Side-chain requirements of a nanobody against a bacterial DUF3887 protein

The site on this bacterial DUF3887 domain-containing protein posed a problem of mixed chemistry. Its strands and loops presented greasy phenylalanines and leucines among tyrosines, histidines and backbone groups, so a binder had to cover nonpolar surface without stranding hydrogen-bonding partners. All structures and changes in affinity came from computer prediction, not measurement.

Target sequence: MLLTEEEFKSTFPKDGFVNVTQSAQNFNEKEFDEYVRNNLVEALGKMHIGYVYDAKDGTYRHVTFITEVKNIHYIVVLDLKNKKIAGHFVLDLNKEYGL

Starting nanobody: QVQLVESGGGLVQAGDSLRLSCAASGRTSSIYSIAWFRQAPGKEREFVAAIIWEDEDTYYADSVRGRFTISKDNAKNTVNLRMNSLKSEDTAIYYCAAGTRKIPHLIPHIKGYDYWGQGTQVTVSS

Here is the predicted structure of the unmutated complex.
């Protein structure tokens, strides 16, 4: 499910994020891979995981995908408390975003 | 309203170490992150390292991880980049940049930074 900017920002915790890229483990790996294949479109067909961030309050994980299409990043949002994929956001580095 | 001044660049030999400093002034309470970017001749400006101002969490490009260390000196409002085991590929103009948006996903990206220093040249000879 594509998140609006408002929906994406609602997953930001009051106390910030911690970078867990080096210690992150996939949960529900099959479901995650299926979501990526079905919902993420990239111009060159290649993506790799960039930084992974956990909300300090334990609510959400943000998984950043970097593509060969410059300025476009995909962020898959995992709902850690309900153990489901909340959706994804398309971050265009050339757009202005609110907080 | 944030001013950044880099210092510490120079000519060194491969394998040497060098320390860059970035002095921040003005409305420093608005700073979310300080980063170093670098630009070699004919190339795009690329991310090197960043530090979150408040909690001092650090970020590194893969090409420098383990060799470079970013740190903050709270007494002087400065951010330091210690560069060890320098290679000729590290030759570039190094820029300090400050971002004010509390979105960590922008940390490795040039568009996440609103204020820029003038740059300091680092040259690594073989």

Numbering ran sequentially along each chain rather than by an antibody scheme. Edited residues belonged to the nanobody, and the residues they touched to the target. Each step was built on and compared with the reference, the best design so far.

Step 1 put tyrosine in place of Arg101, which lay against target Leu99, and arginine in place of His105, which hydrogen-bonded to His62 amid Phe12, Phe17, Tyr53 and Ile75. Predicted affinity fell sharply, and no reliable pose emerged. A long cation may have fitted poorly among those rings, though either CDR3 edit could have been responsible.

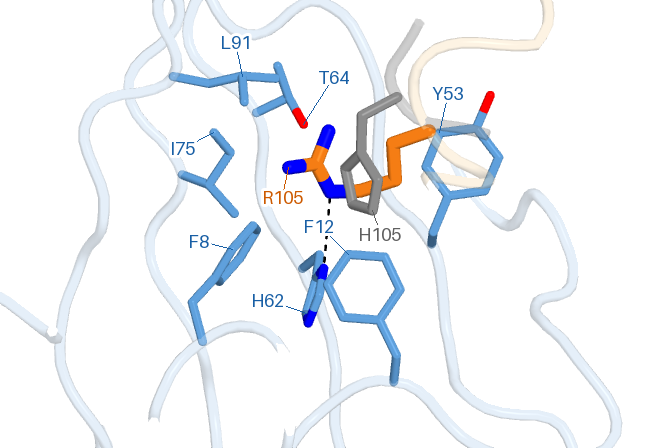
Arginine (orange) in place of His105 (gray), with target residues (blue) including Phe12, Tyr53 and His62. These views use one predicted model apiece and draw its polar contacts as dashes; only those that persist from model to model count as bonds in the text.

Step 2 tried methionine in place of CDR2 Tyr59, which rested on target Asn19, Tyr51 and Tyr53, and proline in place of Ile103, which touched Phe12 and Leu99. Predicted affinity fell. The binding geometry was uncertain, but losing a ring beside two tyrosines was a plausible cost.

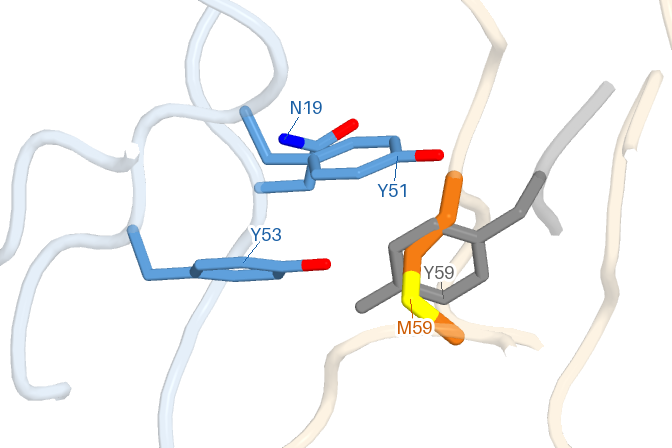
Methionine in place of Tyr59, with target Asn19, Tyr51 and Tyr53.

Step 3 introduced glutamate in place of His109 and phenylalanine in place of Lys111. Both original residues met target Leu93, and the histidine also met His73. A large fall in predicted affinity followed, without a dependable pose. A carboxylate may have been unwelcome beside the leucine.

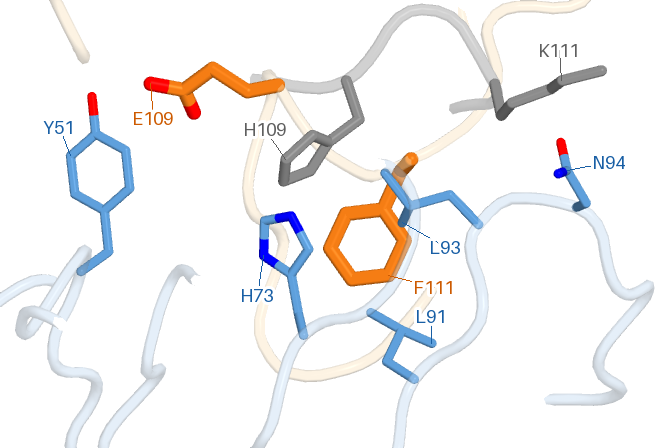
Glutamate in place of His109 and phenylalanine in place of Lys111, overlaid on the reference pose near target His73 and Leu93.

Step 4 placed methionine in place of Leu106, which contacted target Leu91. Predicted affinity barely moved, and the reference stayed. The methionine reached Leu93 instead, apparently trading one nonpolar contact for a similar one.

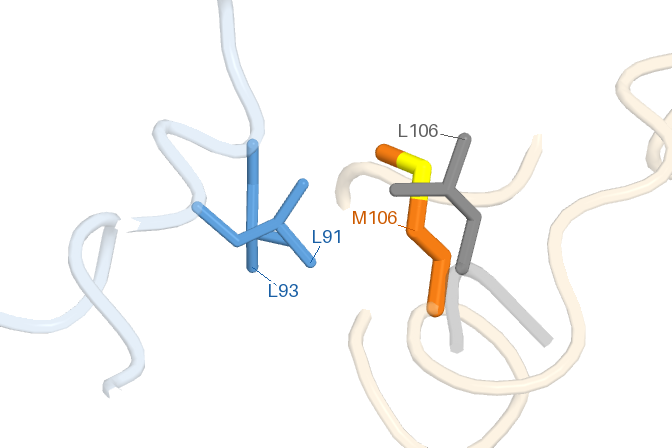
Methionine in place of Leu106, with target Leu91 and Leu93.

Step 5 combined arginine in place of Pro104 with isoleucine in place of His105, the partner of target His62. The proline lay on Phe17 and Tyr53, and its backbone hydrogen-bonded to the latter. Predicted affinity dropped, and the complex could not be placed reliably. Isoleucine's inability to bond with His62 and the loss of proline's rigidity were both possible causes.

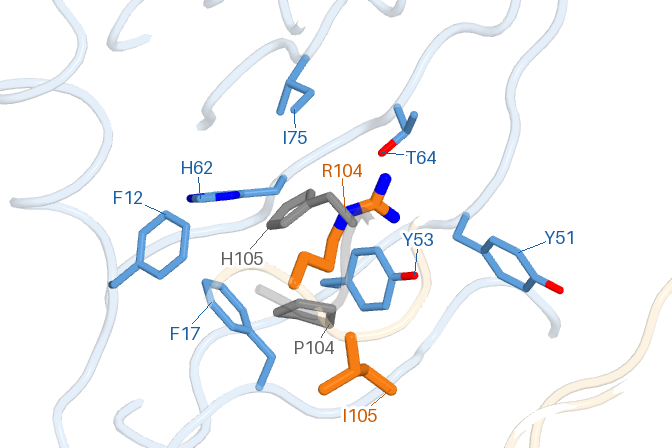
Arginine in place of Pro104 and isoleucine in place of His105, overlaid on the reference pose near target Phe17, Tyr53 and His62.

Step 6 used methionine in place of both Lys102, which grazed target Phe12 and Leu99, and Pro104, seated on Phe17 and Tyr53. Predicted affinity fell, with the pose again unresolved. Together with step 5, this suggested that proline helped shape the loop, although it was never replaced alone.

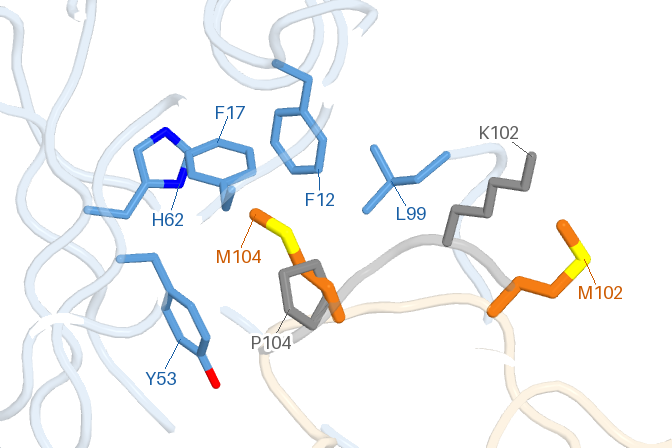
Methionine in place of Lys102 and Pro104, with target Phe12, Phe17, Tyr53 and Leu99.

Step 7 put aspartate in place of His105, bonded to target His62 within the aromatic cluster, and tyrosine in place of His109, which touched His73 and Leu93. Predicted affinity rose sharply, and this became the reference. In a shifted pose, Asp105 kept the His62 bond and contacted Phe8 and Ile75. Tyr109 lay against Leu93 and Tyr97 and hydrogen-bonded to the backbone of Lys95 and Tyr97. Nanobody Leu106 gained target Leu99 as Ile103 lost it, and nanobody Pro108 gained His73 and Leu93. Tyrosine's ring and hydroxyl seemed well matched to this target loop, but the gain belonged to the pair of edits.

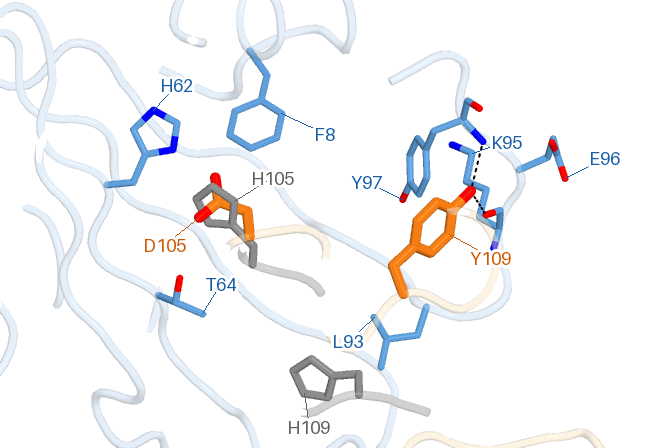
Aspartate in place of His105 and tyrosine in place of His109, with target Phe8, His62, Leu93, Lys95 and Tyr97.

Step 8 tested valine in place of Tyr59, now resting on target Tyr51 and Tyr53 and hydrogen-bonded to the latter, and tyrosine in place of Ile107, which had no stable partner. Predicted affinity fell steeply. The pose moved, Val59 retained only Tyr51, and Tyr107 merely brushed Tyr53 and Thr64. Valine was probably too small to span both rings.

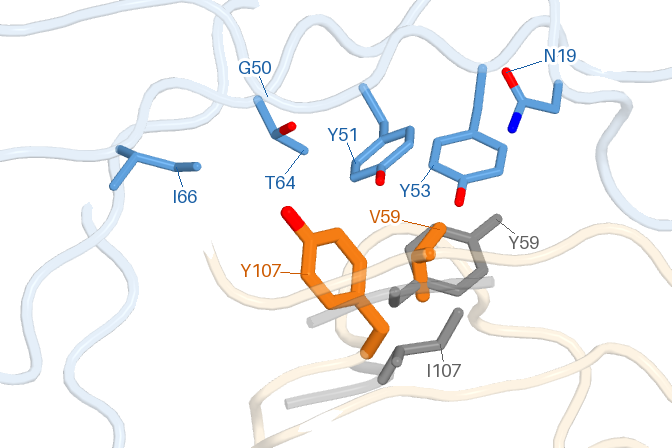
Valine in place of Tyr59 and tyrosine in place of Ile107, with target Tyr51, Tyr53 and Thr64.

Step 9 made one edit at the same pair of target tyrosines, phenylalanine in place of Tyr59. Predicted affinity rose, and the edit was carried forward. Phe59 kept both ring contacts, while nanobody Asp57 gained a hydrogen bond to target Tyr53. Removing the hydroxyl may have freed Tyr53 for that partner.

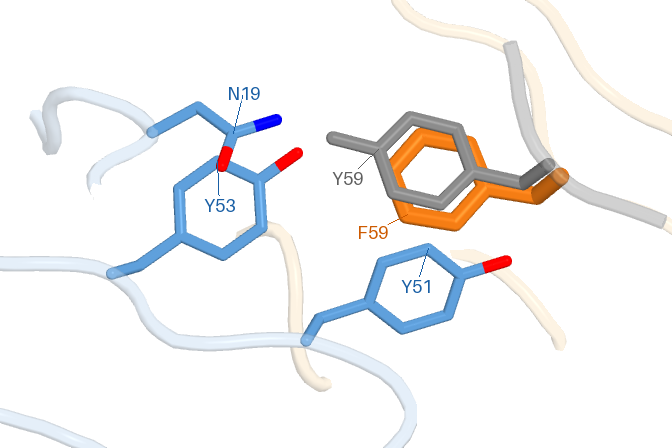
Phenylalanine in place of Tyr59, with target Asn19, Tyr51 and Tyr53.

Step 10 set asparagine in place of both Ile103, which touched target Phe12, and Lys111, which skimmed Glu96. Predicted affinity was essentially unchanged, and neither edit was kept. Asn103 reached Phe17 as well as Phe12, while Asn111 only grazed Asn94, Lys95 and Glu96. Both edits may have been neutral, or their effects may have cancelled.

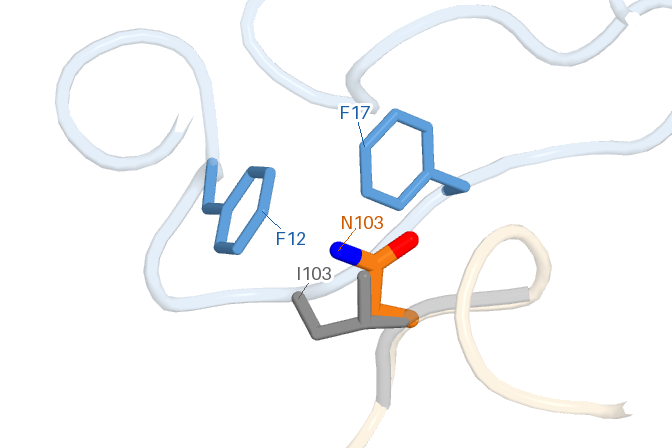
Asparagine in place of Ile103, with target Phe12 and Phe17.

Step 11 paired serine in place of Asp105, which touched target Phe8 and bonded to His62, with glutamate in place of Pro108, which lay on His73 and Leu93. The fall in predicted affinity was large, and no trustworthy pose remained. Serine may have been too short to reach His62, or glutamate too polar for the proline's seat.

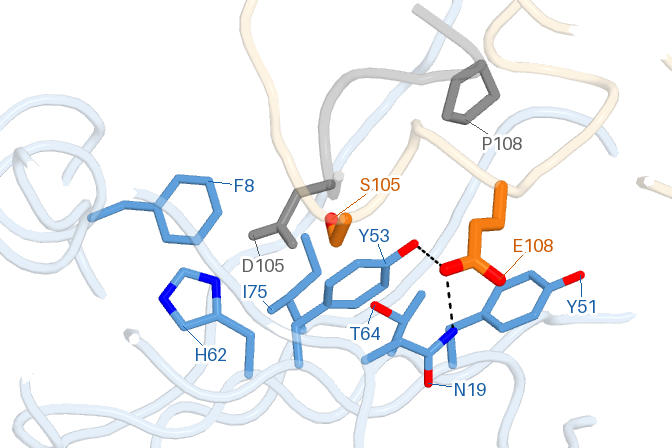
Serine in place of Asp105 and glutamate in place of Pro108, with target Phe8, Tyr51 and His62.

Step 12 brought valine in place of Ile103, beside target Phe12, and asparagine in place of Leu106, beside Leu99. Predicted affinity dropped heavily. Val103 still met Phe12, whereas Asn106 exchanged nonpolar contact for a hydrogen bond to the Leu99 backbone. Given the earlier tolerance of methionine, position 106 probably needed a greasy side chain.

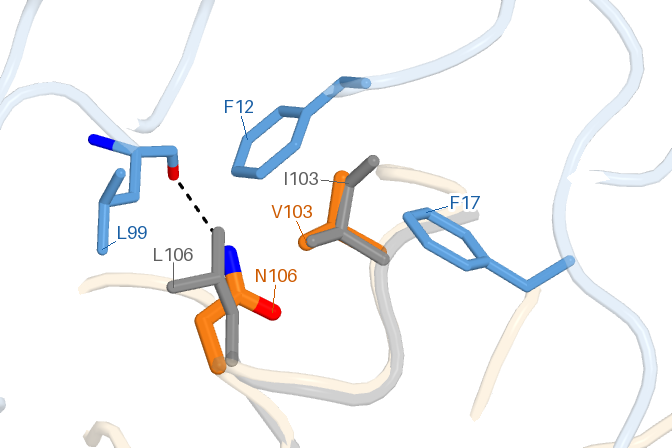
Valine in place of Ile103 and asparagine in place of Leu106, with target Phe12, Phe17 and Leu99.

Step 13 put arginine in place of Lys102, only lightly touching target Gly16 and Phe17, and proline in place of Tyr109, which held the loop from Leu93 to Tyr97. Predicted affinity fell sharply and the pose became unreliable. Proline, lacking tyrosine's reach and hydroxyl, was the likelier cause.

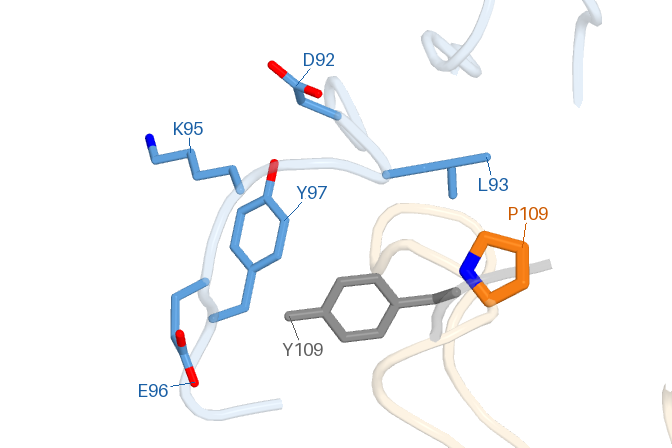
Proline in place of Tyr109, overlaid on the reference pose near target Leu93, Lys95 and Tyr97.

Step 14 joined valine in place of Ile103, at target Phe12, with arginine in place of Tyr109, at Leu93, Lys95 and Tyr97. Predicted affinity showed a large fall, with no credible pose. Arginine could donate hydrogen bonds but perhaps could not mimic the ring. Valine, also present in step 12, might have contributed.

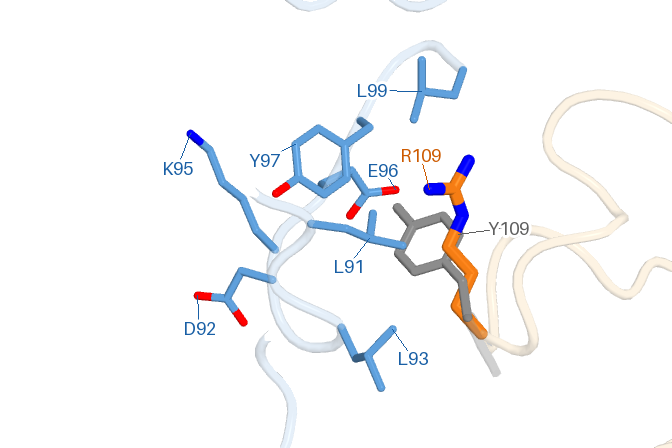
Arginine in place of Tyr109, overlaid on the reference pose near target Leu93, Glu96 and Tyr97.

Step 15 tried methionine in place of Phe59, on target Tyr51 and Tyr53, and asparagine in place of Pro108, on His73 and Leu93. Predicted affinity fell a long way, leaving the geometry uncertain. Each edit removed a ring from a contact, and either loss could have mattered.

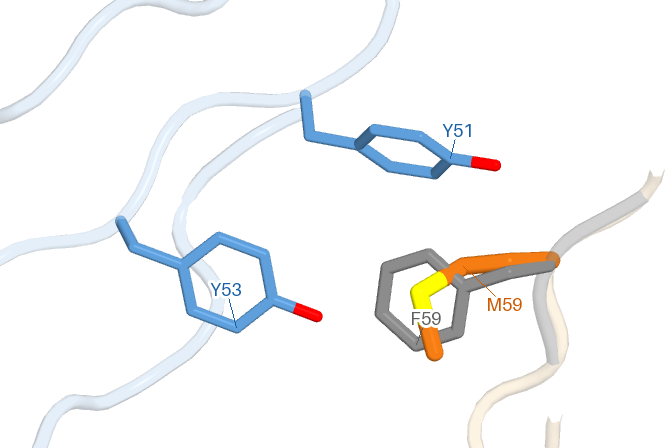
Methionine in place of Phe59, overlaid on the reference pose near target Tyr51 and Tyr53.

Step 16 restored histidine in place of Asp105, the partner of target Phe8 and His62, and added proline in place of Ile110, which grazed Leu93. Predicted affinity dropped steeply. In a different pose, His105 recovered its original contacts and Pro110 had no lasting ones. Tyr109 was still present, so aspartate may have mattered in step 7, unless the proline distorted the loop.

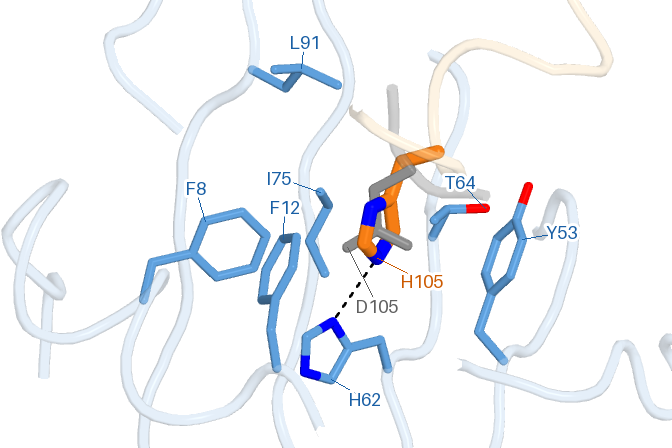
Histidine in place of Asp105, with target Phe12, Tyr53, His62 and Ile75.

Step 17 used histidine in place of Arg101, hydrogen-bonded to the target Leu99 backbone, and isoleucine in place of Tyr109, bonded to the backbone of Lys95 and Tyr97. There was a large fall in predicted affinity. His101 made no stable contact, and Ile109 touched Leu91, Leu93 and Tyr97 without hydrogen bonds. Nonpolar contact apparently could not make up for the backbone bonds lost at both positions.

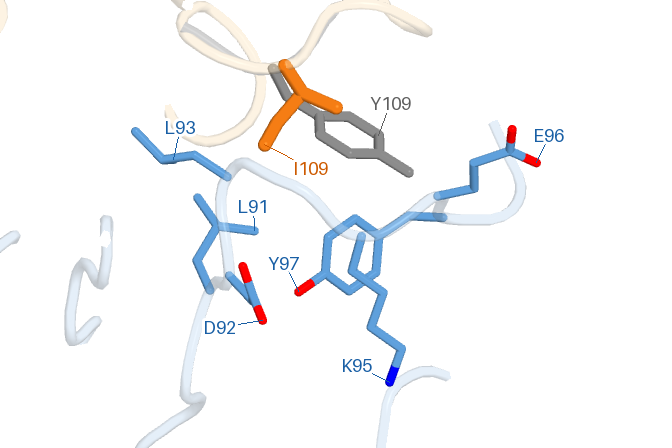
Isoleucine in place of Tyr109, with target Leu91, Leu93, Lys95 and Tyr97.

Step 18 combined asparagine in place of Ile103, on target Phe12, with valine in place of Ile107, which lacked a steady partner. Predicted affinity rose, and both edits were kept. Asn103 again met Phe12 and Phe17, while Val107 made no persistent contact. Because Asn103 had also appeared in the neutral step 10, the contacts alone did not explain the gain.

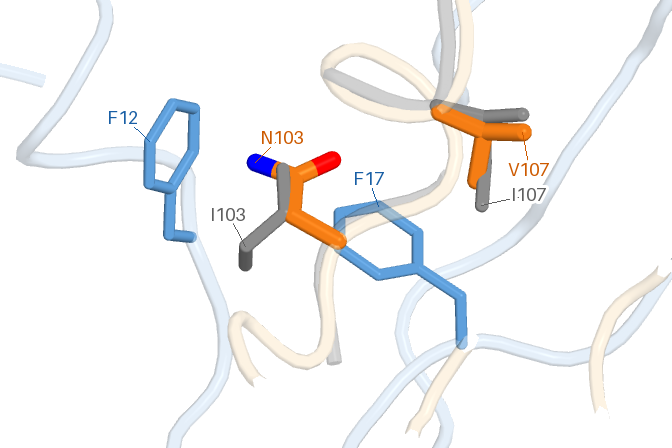
Asparagine in place of Ile103 and valine in place of Ile107, with target Phe12 and Phe17.

This design was the best overall, carrying Phe59, Asn103, Asp105, Val107 and Tyr109. Its interface was modelled with confidence, and its predicted affinity was far above that of the start.

Final nanobody: QVQLVESGGGLVQAGDSLRLSCAASGRTSSIYSIAWFRQAPGKEREFVAAIIWEDEDTFYADSVRGRFTISKDNAKNTVNLRMNSLKSEDTAIYYCAAGTRKNPDLVPYIKGYDYWGQGTQVTVSS

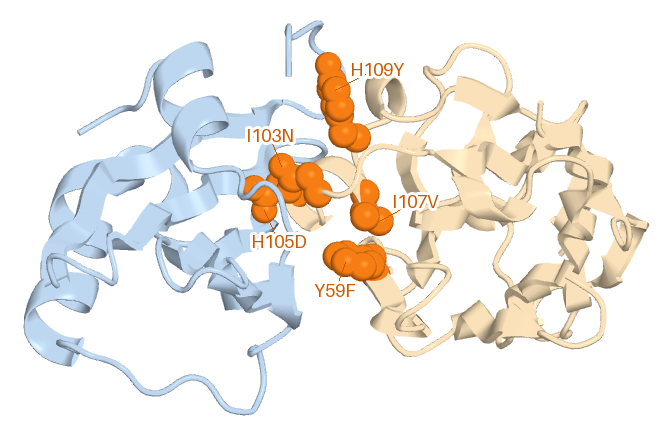
The final complex, with the target pale blue, the nanobody pale orange and the changed side chains as orange spheres.

The predictions favored an interface carried mainly by CDR3. They preferred tyrosine at 109, joining ring contact with hydrogen bonds to the target backbone, and aspartate at 105, facing target His62. Prolines at 104 and 108, a nonpolar residue at 106 and an arginine at 101 that reached the target Leu99 backbone supported these, and asparagine suited 103 when paired with valine at 107. In CDR2, phenylalanine at 59 best matched target Tyr51 and Tyr53. The edits to avoid, inferred mostly from paired changes, were nonaromatic residues at 59, replacement of either proline, a polar residue at 106, and loss of Asp105 or Tyr109.